The starting design is a 63-residue minibinder against LigA, a protein from Nocardioidaceae. Every structure and outcome here is a computed estimate, untested by experiment.

Target: MTWQGFESITSKSERVPLKGSEYLVPKVFGCRLYDFDDGAPEVEILWSVVDGVPLCREVRVTAVDTDHEIKRSGVAGVGLDDLLDKTMKALVWNADARRIDDPQGRDFPDGSSQRSAIRAAHQARASRKVKITDELLREVAEIYRANVEHEPTQAVADHFDKAHRTAALYIKRAREAGYLGAALKGKAGEQ

Starting design: EKFIIPDDDIITIEQRKEPDTVHFTVRAAGGEVTFTVPRKDLSGDDPVLLEKNGVILYAVLIE

Predicted structure:
């Protein structure tokens, strides 16, 4: 299945750092794929860069005519990571991605810079999806106990470089796993 | 809450693939420019630098 039309969309005025790289990239960008040779649905995707990480914010799949049904396999076959790569490939050279130390320069003239930016985006996304293991939860419990008298949830968040909500999830999982005792509702602590 | 790009700030880069050529259209609020490039010139890892009517495009074939 191949498309004949590929459109990338970006903003000329908003660039943000890409985590783990020396590049500024568009804060919001997207793609549209259409005119597939087998009549497959149109796909539209929107990403935004949040805390230096490209996150998929919208996926739209549209049947090309009244005779076609969008099936589960067609939705599941939308390769979000592959489309992120293609969209960044199309935009990094032209979306005025810049080095942080030269924000006015046009610094992606070769493939090595493009590959580096794409690799950094993947690494940023992968590091955001940390596996919750017994080792992680034991470490969470240790940090929580060490800071129980002063903002233990924030201490967990700071240690793992995660949002406060993510740290709260880790703490909840550590209690469920038995590495921390139960807390009174709405209060920090361990019983 | 929707993520919206203001109309005046939108840039689009469209590529349409033909058997032997690729057509790149760059659109912005002030107009559009189309480049027609032989597919054989797009086989490398590096972009092809194109310029027309003051618009610069680093053309890369998306497969």
């Amino acid at each position: 299945m191949t498309w004949q039309g590929f459109e990338s969309i970006t903003s000329k005025s908003e660039r943000v750092p890409l985590k783990g790289s020396e590049y500024l990239v568009p804060k919001v960008f997207g793609c549209r794929l259409y005119d597939f040779d087998d009549g497959a649905p149109e796909v539209e995707i929107l990403w935004s860069v949040v805390d230096g990480v490209p996150l998929c914010r919208e996926v739209r799949v549209t049947a090309v005519d009244t005779d076609h049904e969008i099936k589960r396999s067609g939705v599941a076959g939308v390769g979000l990571d592959d489309l992120l790569d293609k969209t960044m490939k199309a935009l990094v050279w032209n979306a005025d991605a810049r080095r942080i130390d030269d924000p006015q320069g046009r610094d992606f003239p070769d493939g090595s810079s493009q590959r580096s930016a794409i690799r950094a985006a993947h690494q940023a996304r992968a590091s955001r999806k940390v596996k919750i293991t017994d080792e992680l939860l034991r470490e969470v419990a240790e940090i929580y106990r060490a800071n129980v008298e002063h903002e233990p949830t924030q201490a967990v968040a700071d240690h793992f470089d995660k949002a406060h909500r993510t740290a709260a999830l880790y703490i909840k999982r550590a209690r469920e796993a038995g590495y921390l005792g139960a807390a009174l509702k709405g209060k920090a602590g361990e019983q | 809450e929707k993520f919206i790009i203001p109309d005046d700030d939108i840039i689009t880069i469209e590529q349409r693939k033909e058997p032997d050529t690729v057509h790149f259209t760059v659109r912005a609020a002030g107009g559009e420019v189309t480049f027609t490039v032989p597919r054989k010139d797009l086989s490398g890892d590096d972009p092809v630098l194109l310029e027309k009517n003051g618009v610069i495009l680093y053309a890369v074939l998306i497969e």

The binder's first strand, residues 11 to 17, pairs with the target's backbone along Q4, F6, S8 and T10. Binder F3 and I5 lie near target L46 and V28, while binder Y58, V60 and I62 rest against the target's helical stretch from K86 to N94. Binder R16, R27 and D45 form salt bridges with target D35, E7 and R115, respectively. Mutations are always in the binder, and each round is compared with the running best, initially this design.

## Round 1

What does I13L+D46N+L57Y do? I13 pairs with target S8 and touches N94, D46 meets target D110 and G111, and L57 grazes target N94.

Predicted binding is essentially unchanged, so the starting design stays. L13 keeps the backbone pairing but loses target N94, N46 makes only faint contact, and Y57 makes none that lasts. The lost contacts may be dispensable.

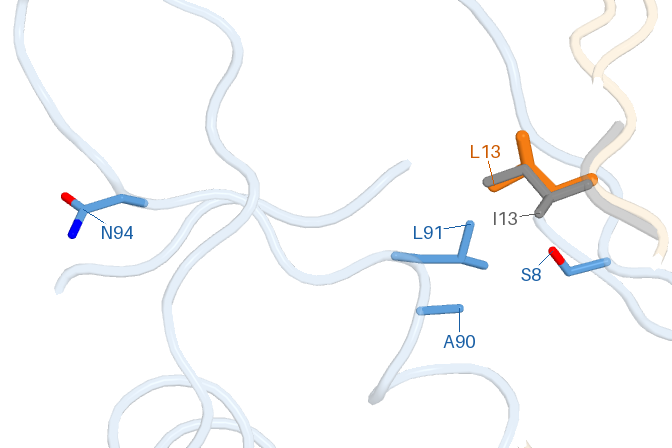
I13L near target S8 and N94, with the old side chain gray, the new one orange and target residues blue. Each close-up shows one of several predicted models, with close polar atoms joined by dashes; the discussion ignores those that don't recur across predictions.

## Round 2

How does F3L+I11L fare? F3 lies against target L46, S48 and R57, while I11 pairs with target T10 and touches K12.

Predicted binding is improved, and both mutations enter the running best. L3 retains only target L46, and L11 repeats the old contacts, so the contacts do not explain the gain.

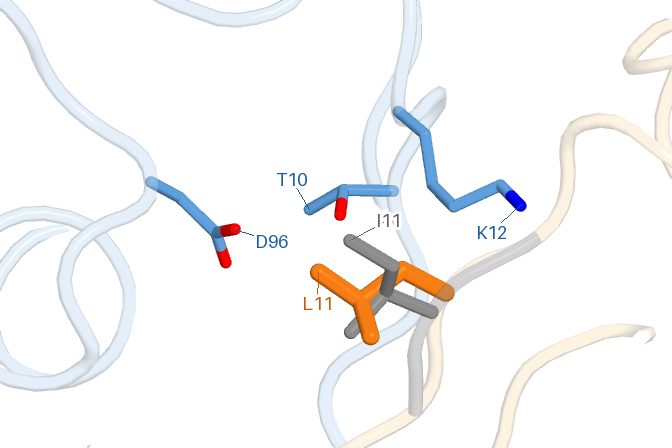
I11L beside target T10 and K12.

## Round 3

What follows from L3R+K17L+A59H? L3 touches target L46, K17 pairs with target Q4 and contacts W3, and A59 has no lasting partner.

The variant ranks far worse and is dropped. It cannot be placed reliably on the target. Arginine may suit the hydrophobic L46 poorly, though any of these mutations could be responsible.

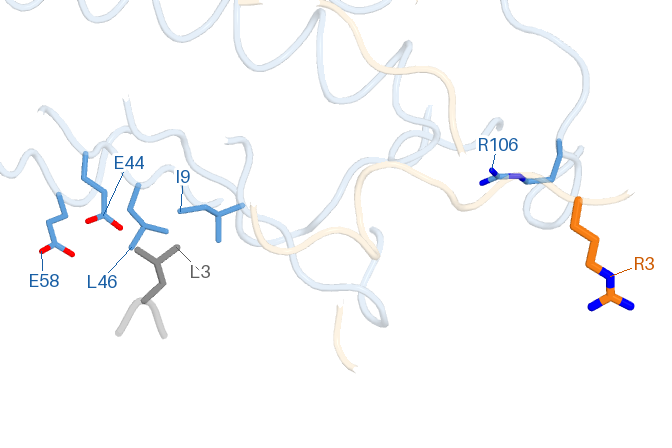
L3R overlaid on the earlier pose, near target I9 and L46.

## Round 4

Where does L3R+D9N+Q15F rank? L3 rests on target L46, D9 hydrogen-bonds along target S11 to S13, and Q15 pairs with target F6.

It scores far below the running best and is set aside, its pose uncertain. L3R is again a suspect, but D9N also removes a negative charge that may complement target K12.

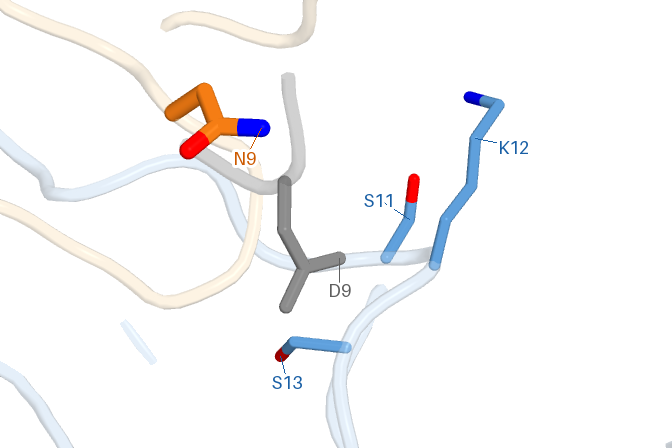
D9N beside target S11, K12 and S13.

## Round 5

What about Q15F+K17S+Y58Q? Q15 and K17 pair with target F6 and Q4, and Y58 lies against target W93 and P109.

Predicted binding is sharply reduced, no dependable pose emerges, and the variant is discarded. Glutamine may be unable to replace an aromatic ring against target W93, though the strand mutations could matter as much.

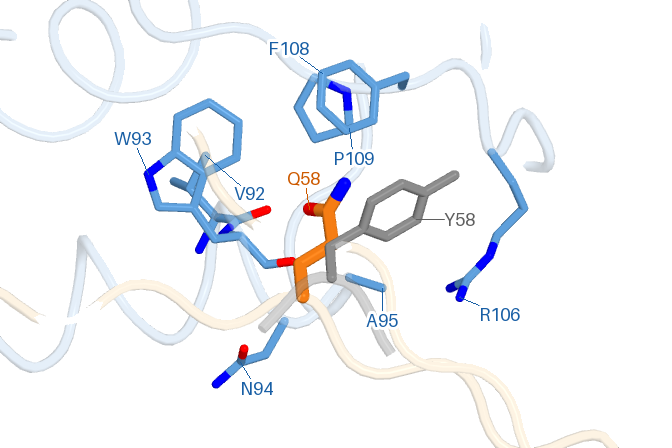
Y58Q overlaid on the earlier pose, near target W93 and P109.

## Round 6

How does E1A+L3I+R27N compare? E1 has no regular partner, L3 touches target L46, and R27 forms a salt bridge with target E7.

It ranks much worse, without a trustworthy pose, and is not kept. Neutral asparagine cannot form the salt bridge, which is a plausible but unisolated cause.

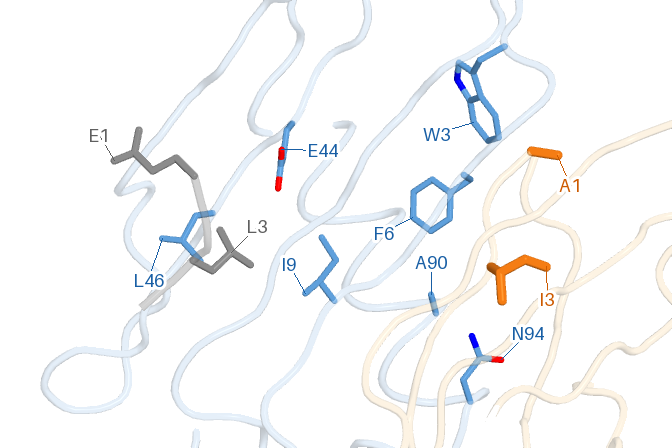
L3I and E1A overlaid on the earlier pose, with target W3, I9 and L46.

## Round 7

What happens with R27K+P47F? R27 pairs its charge with target E7, and P47 sits against target W93.

The pair is predicted to diminish binding greatly and is dropped. Its placement is unclear. Lysine keeps the charge, so arginine's geometry may matter, or replacing the rigid proline may disturb its loop.

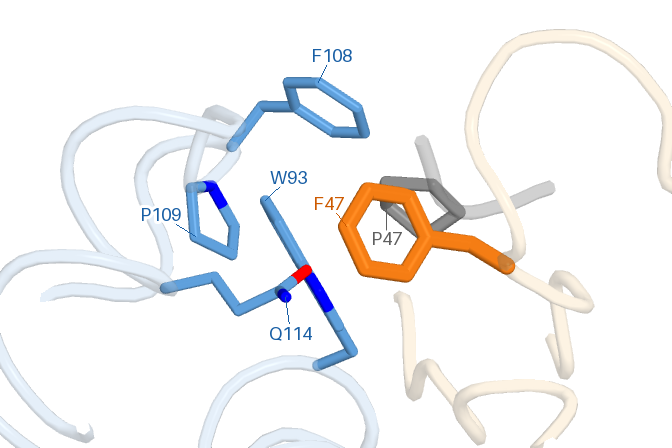
P47F overlaid on the earlier pose, near target W93 and F108.

## Round 8

What is the effect of I5V+K17D+I56E? I5 touches target T10, S11 and V28, K17 lies along target W3 and Q4, and I56 has no persistent contact.

The variant scores far below the running best, which stands. No reliable complex is predicted. Valine may fill the space at position 5 less well, and aspartate generally favors strands less than lysine does.

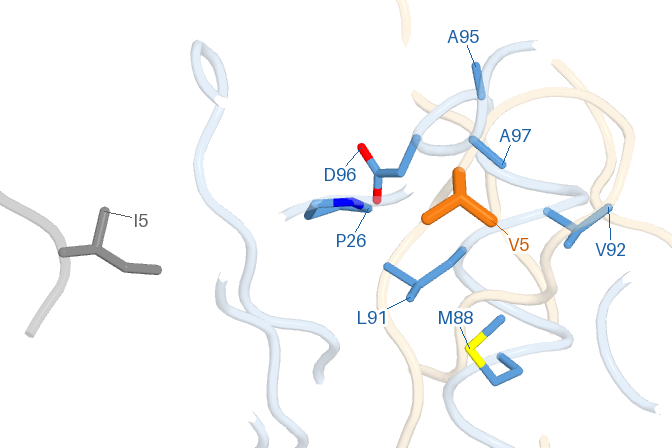
I5V overlaid on the earlier pose, with target P26, L91 and V92.

## Round 9

How does R16Q+A28K+I56T turn out? R16 forms a salt bridge with target D35, A28 brushes target K12, and I56 has no lasting partner.

Predicted binding falls steeply, the pose is unresolved, and nothing carries forward. Electrostatics could explain this, since R16Q removes an attraction and A28K adds positive charge near a target lysine.

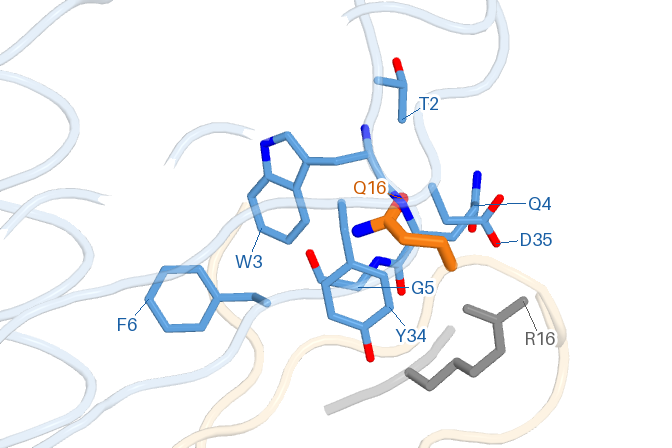
R16Q overlaid on the earlier pose, near target Q4 and D35.

## Round 10

What does D7E+L11I+I62A bring? D7 has no regular contact, L11 meets target T10 and K12, and I62 nestles among target W3, F6, K86, K89 and A90.

It ranks far worse and is discarded, with no convincing placement. Alanine would probably leave much of the space around position 62 empty, and L11I undoes part of round 2.

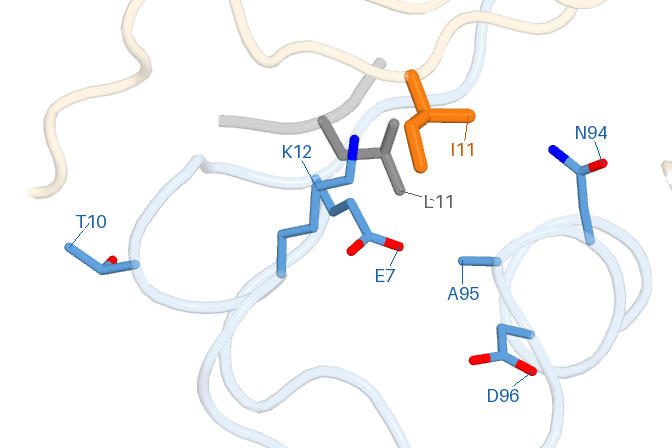
L11I near target T10, K12 and N94.

## Round 11

Where does E1Q+T12I land? E1 makes no sustained contact, and T12 touches target E7 and I9.

It scores well below the running best and is dropped. The prediction gives no dependable pose, and the old contacts do not explain so large a loss.

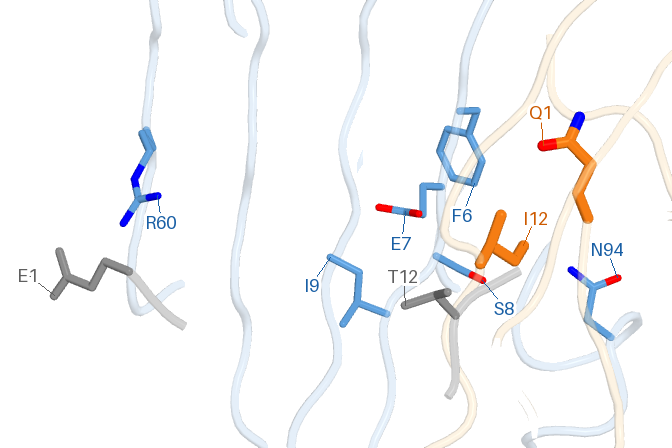
T12I and E1Q overlaid on the earlier pose, with target E7 and I9.

## Round 12

What comes of E1Q+D9R+L11I? E1 has no lasting partner, D9 hydrogen-bonds along target S11 to S13, and L11 meets target T10 and K12.

Predicted binding is greatly reduced, the placement is doubtful, and the running best stays. Like D9N, D9R removes the acid near target K12, and it may add repulsion. L11I also recurs, so the blame cannot be assigned.

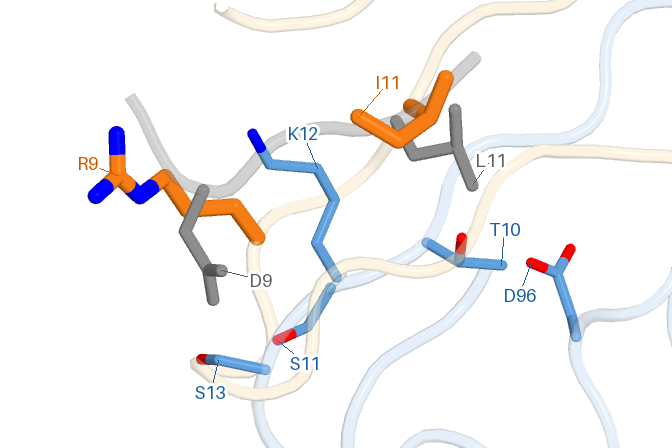
D9R and L11I overlaid on the earlier pose, along target T10 to S13.

## Round 13

How does T12I+E14N+I56K perform? T12 touches target E7 and I9. E14 hydrogen-bonds to target Y34 and sits close to the like-charged E7, while I56 has no regular contact.

The variant ranks better and becomes the running best. N14 hydrogen-bonds to both target E7 and Y34, I12 keeps the old contacts, and K56 grazes target N94. Trading repulsion for a hydrogen bond is a likely reason, though no variant isolates it. T12I, also present in round 11, is evidently acceptable in this combination.

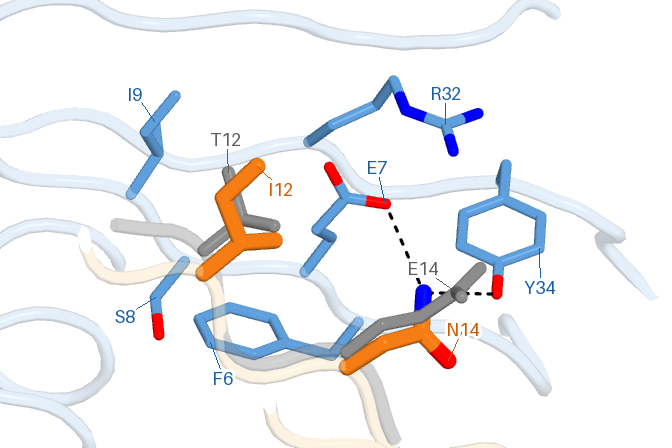
E14N and T12I beside target E7, I9 and Y34.

## Round 14

What does E1Q+P19K+V60N change? Of the old residues, only V60 has a consistent partner, target K89.

Predicted binding is about the same, and the mutations are not kept. N60 still touches target K89, while Q1 and K19 find no partner. Position 60 seems to tolerate a polar side chain.

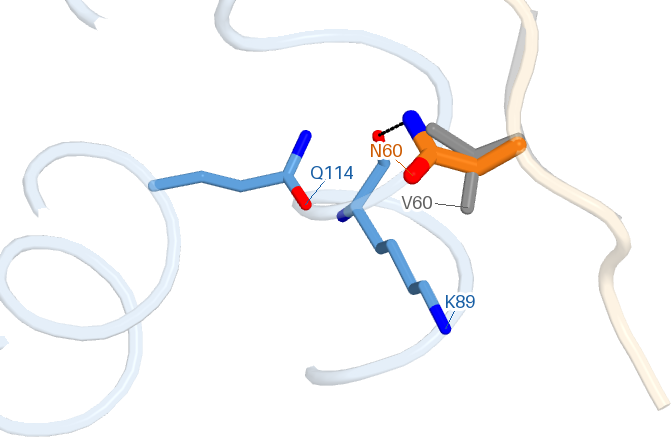
V60N near target K89 and Q114.

## Round 15

What is the outcome of L11I+K56I? L11 now touches target T10, K12, N94 and A95, and K56 lightly brushes N94.

These reversions score far below the running best and are dropped, with no reliable pose. Leucine may reach target N94 and A95 better than isoleucine, which branches closer to the backbone, but K56I could contribute too.

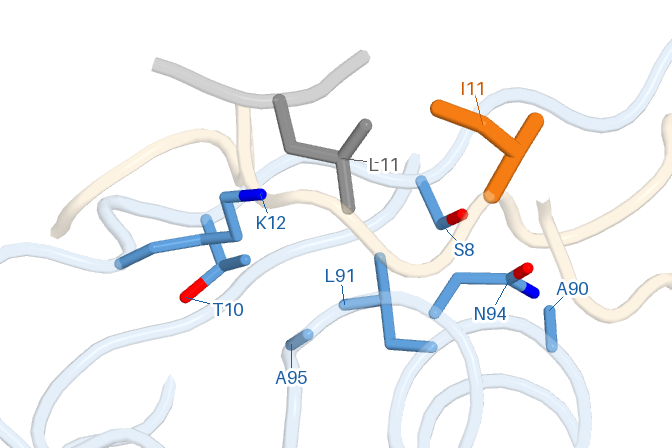
L11I overlaid on the earlier pose, near target T10, N94 and A95.

## Round 16

How about Q15H+D45H? Q15 pairs with the backbone of target F6, and D45 forms a salt bridge with target R115.

The variant ranks much worse and is set aside. H15 keeps the pairing and leans on target F6, but H45 loses the salt bridge and only skims target W93. Binder D8 also loses a hydrogen bond to target S11, and binder K17 loosens against target W3 and Q4. The missing charge pair is a plausible cause.

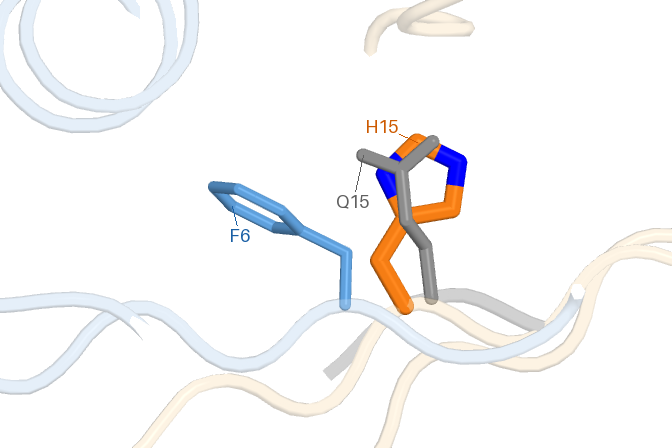
Q15H beside target F6.

## Round 17

What results from E1Q+K2P+V60N? E1 and K2 have no lasting contacts, and V60 touches target K89.

Predicted binding is effectively unchanged, so the running best stands. N60 adds a hydrogen bond to the backbone of target K89, while binder Y58 loses target W93. These may offset each other. Q1 and P2 remain without partners.

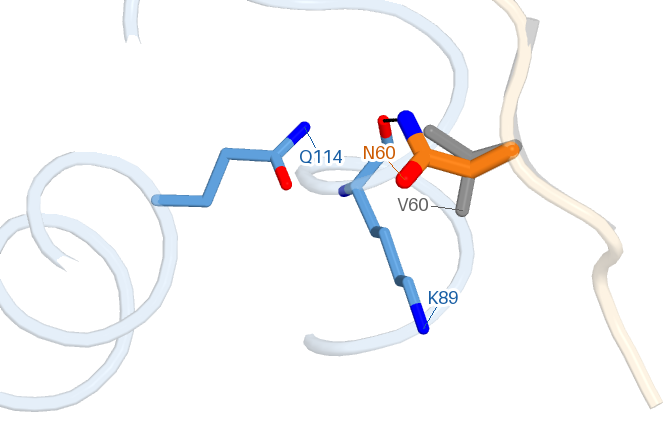
V60N with target K89 and Q114.

## Round 18

Where does E18Y+L49V+V60N rank? E18 and L49 have no regular target contact, and V60 rests against target K89.

The combination is predicted to boost binding and is kept. N60 touches target K89 and hydrogen-bonds to Q114. Binder N14 gains contact with target Y34, and binder R16 with target Q4 and D35. V60N brought no net gain in rounds 14 and 17, so Y18 or V49 may help indirectly, although neither engages the target.

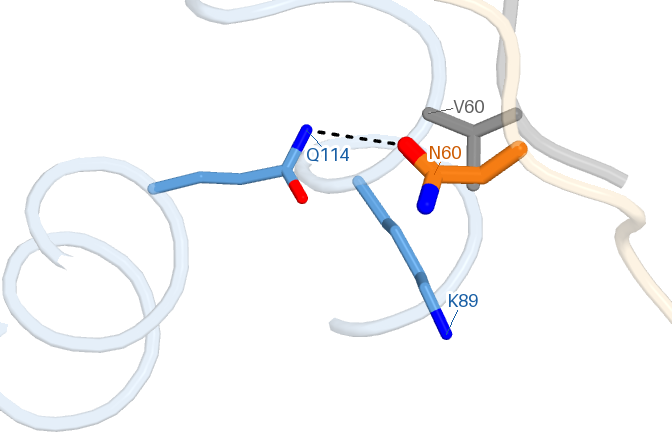
V60N beside target K89 and Q114.

## What the target wants

The best design overall carries F3L+I11L+T12I+E14N+E18Y+L49V+I56K+V60N. It ranks far better than the start and has a confidently predicted interface.

Final design: EKLIIPDDDILIINQRKYPDTVHFTVRAAGGEVTFTVPRKDLSGDDPVVLEKNGVKLYANLIE

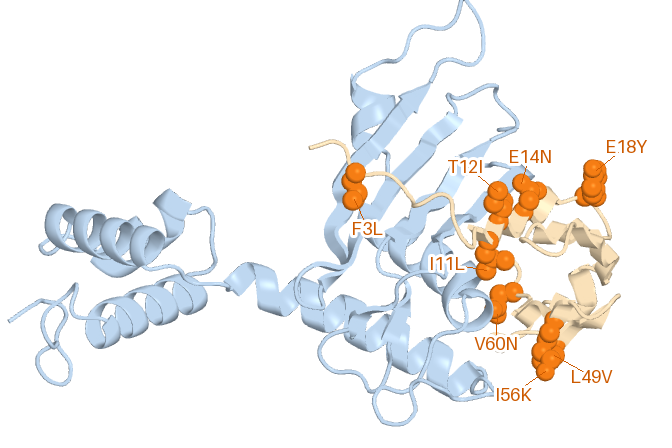
The final complex, with the target pale blue, the binder pale orange and side chains that differ from the start as orange spheres.

Because mutations always came in groups, each positional preference is an inference. The predictions favor a binder strand at positions 11 to 17 that pairs with the target's backbone from Q4 to T10. Along it, they favor leucine at 11, toward target L91, N94 and A95, and a neutral hydrogen-bonding side chain at 14, toward target E7 and Y34.

Hydrophobic support comes from binder L3 and I5 near target V28 and L46, binder Y58 against target W93, and binder I62 by target F6 and A90. Position 60 accepts asparagine, which can reach target Q114. The favored charges are arginines at 16 and 27, facing target D35 and E7, and aspartates at 9 and 45, near target K12 and R115.

The predictions argue against removing those charges, placing like charges near target E7 or K12, putting arginine at 3, shrinking the side chains at 5, 58 or 62, or replacing binder Q15 or K17.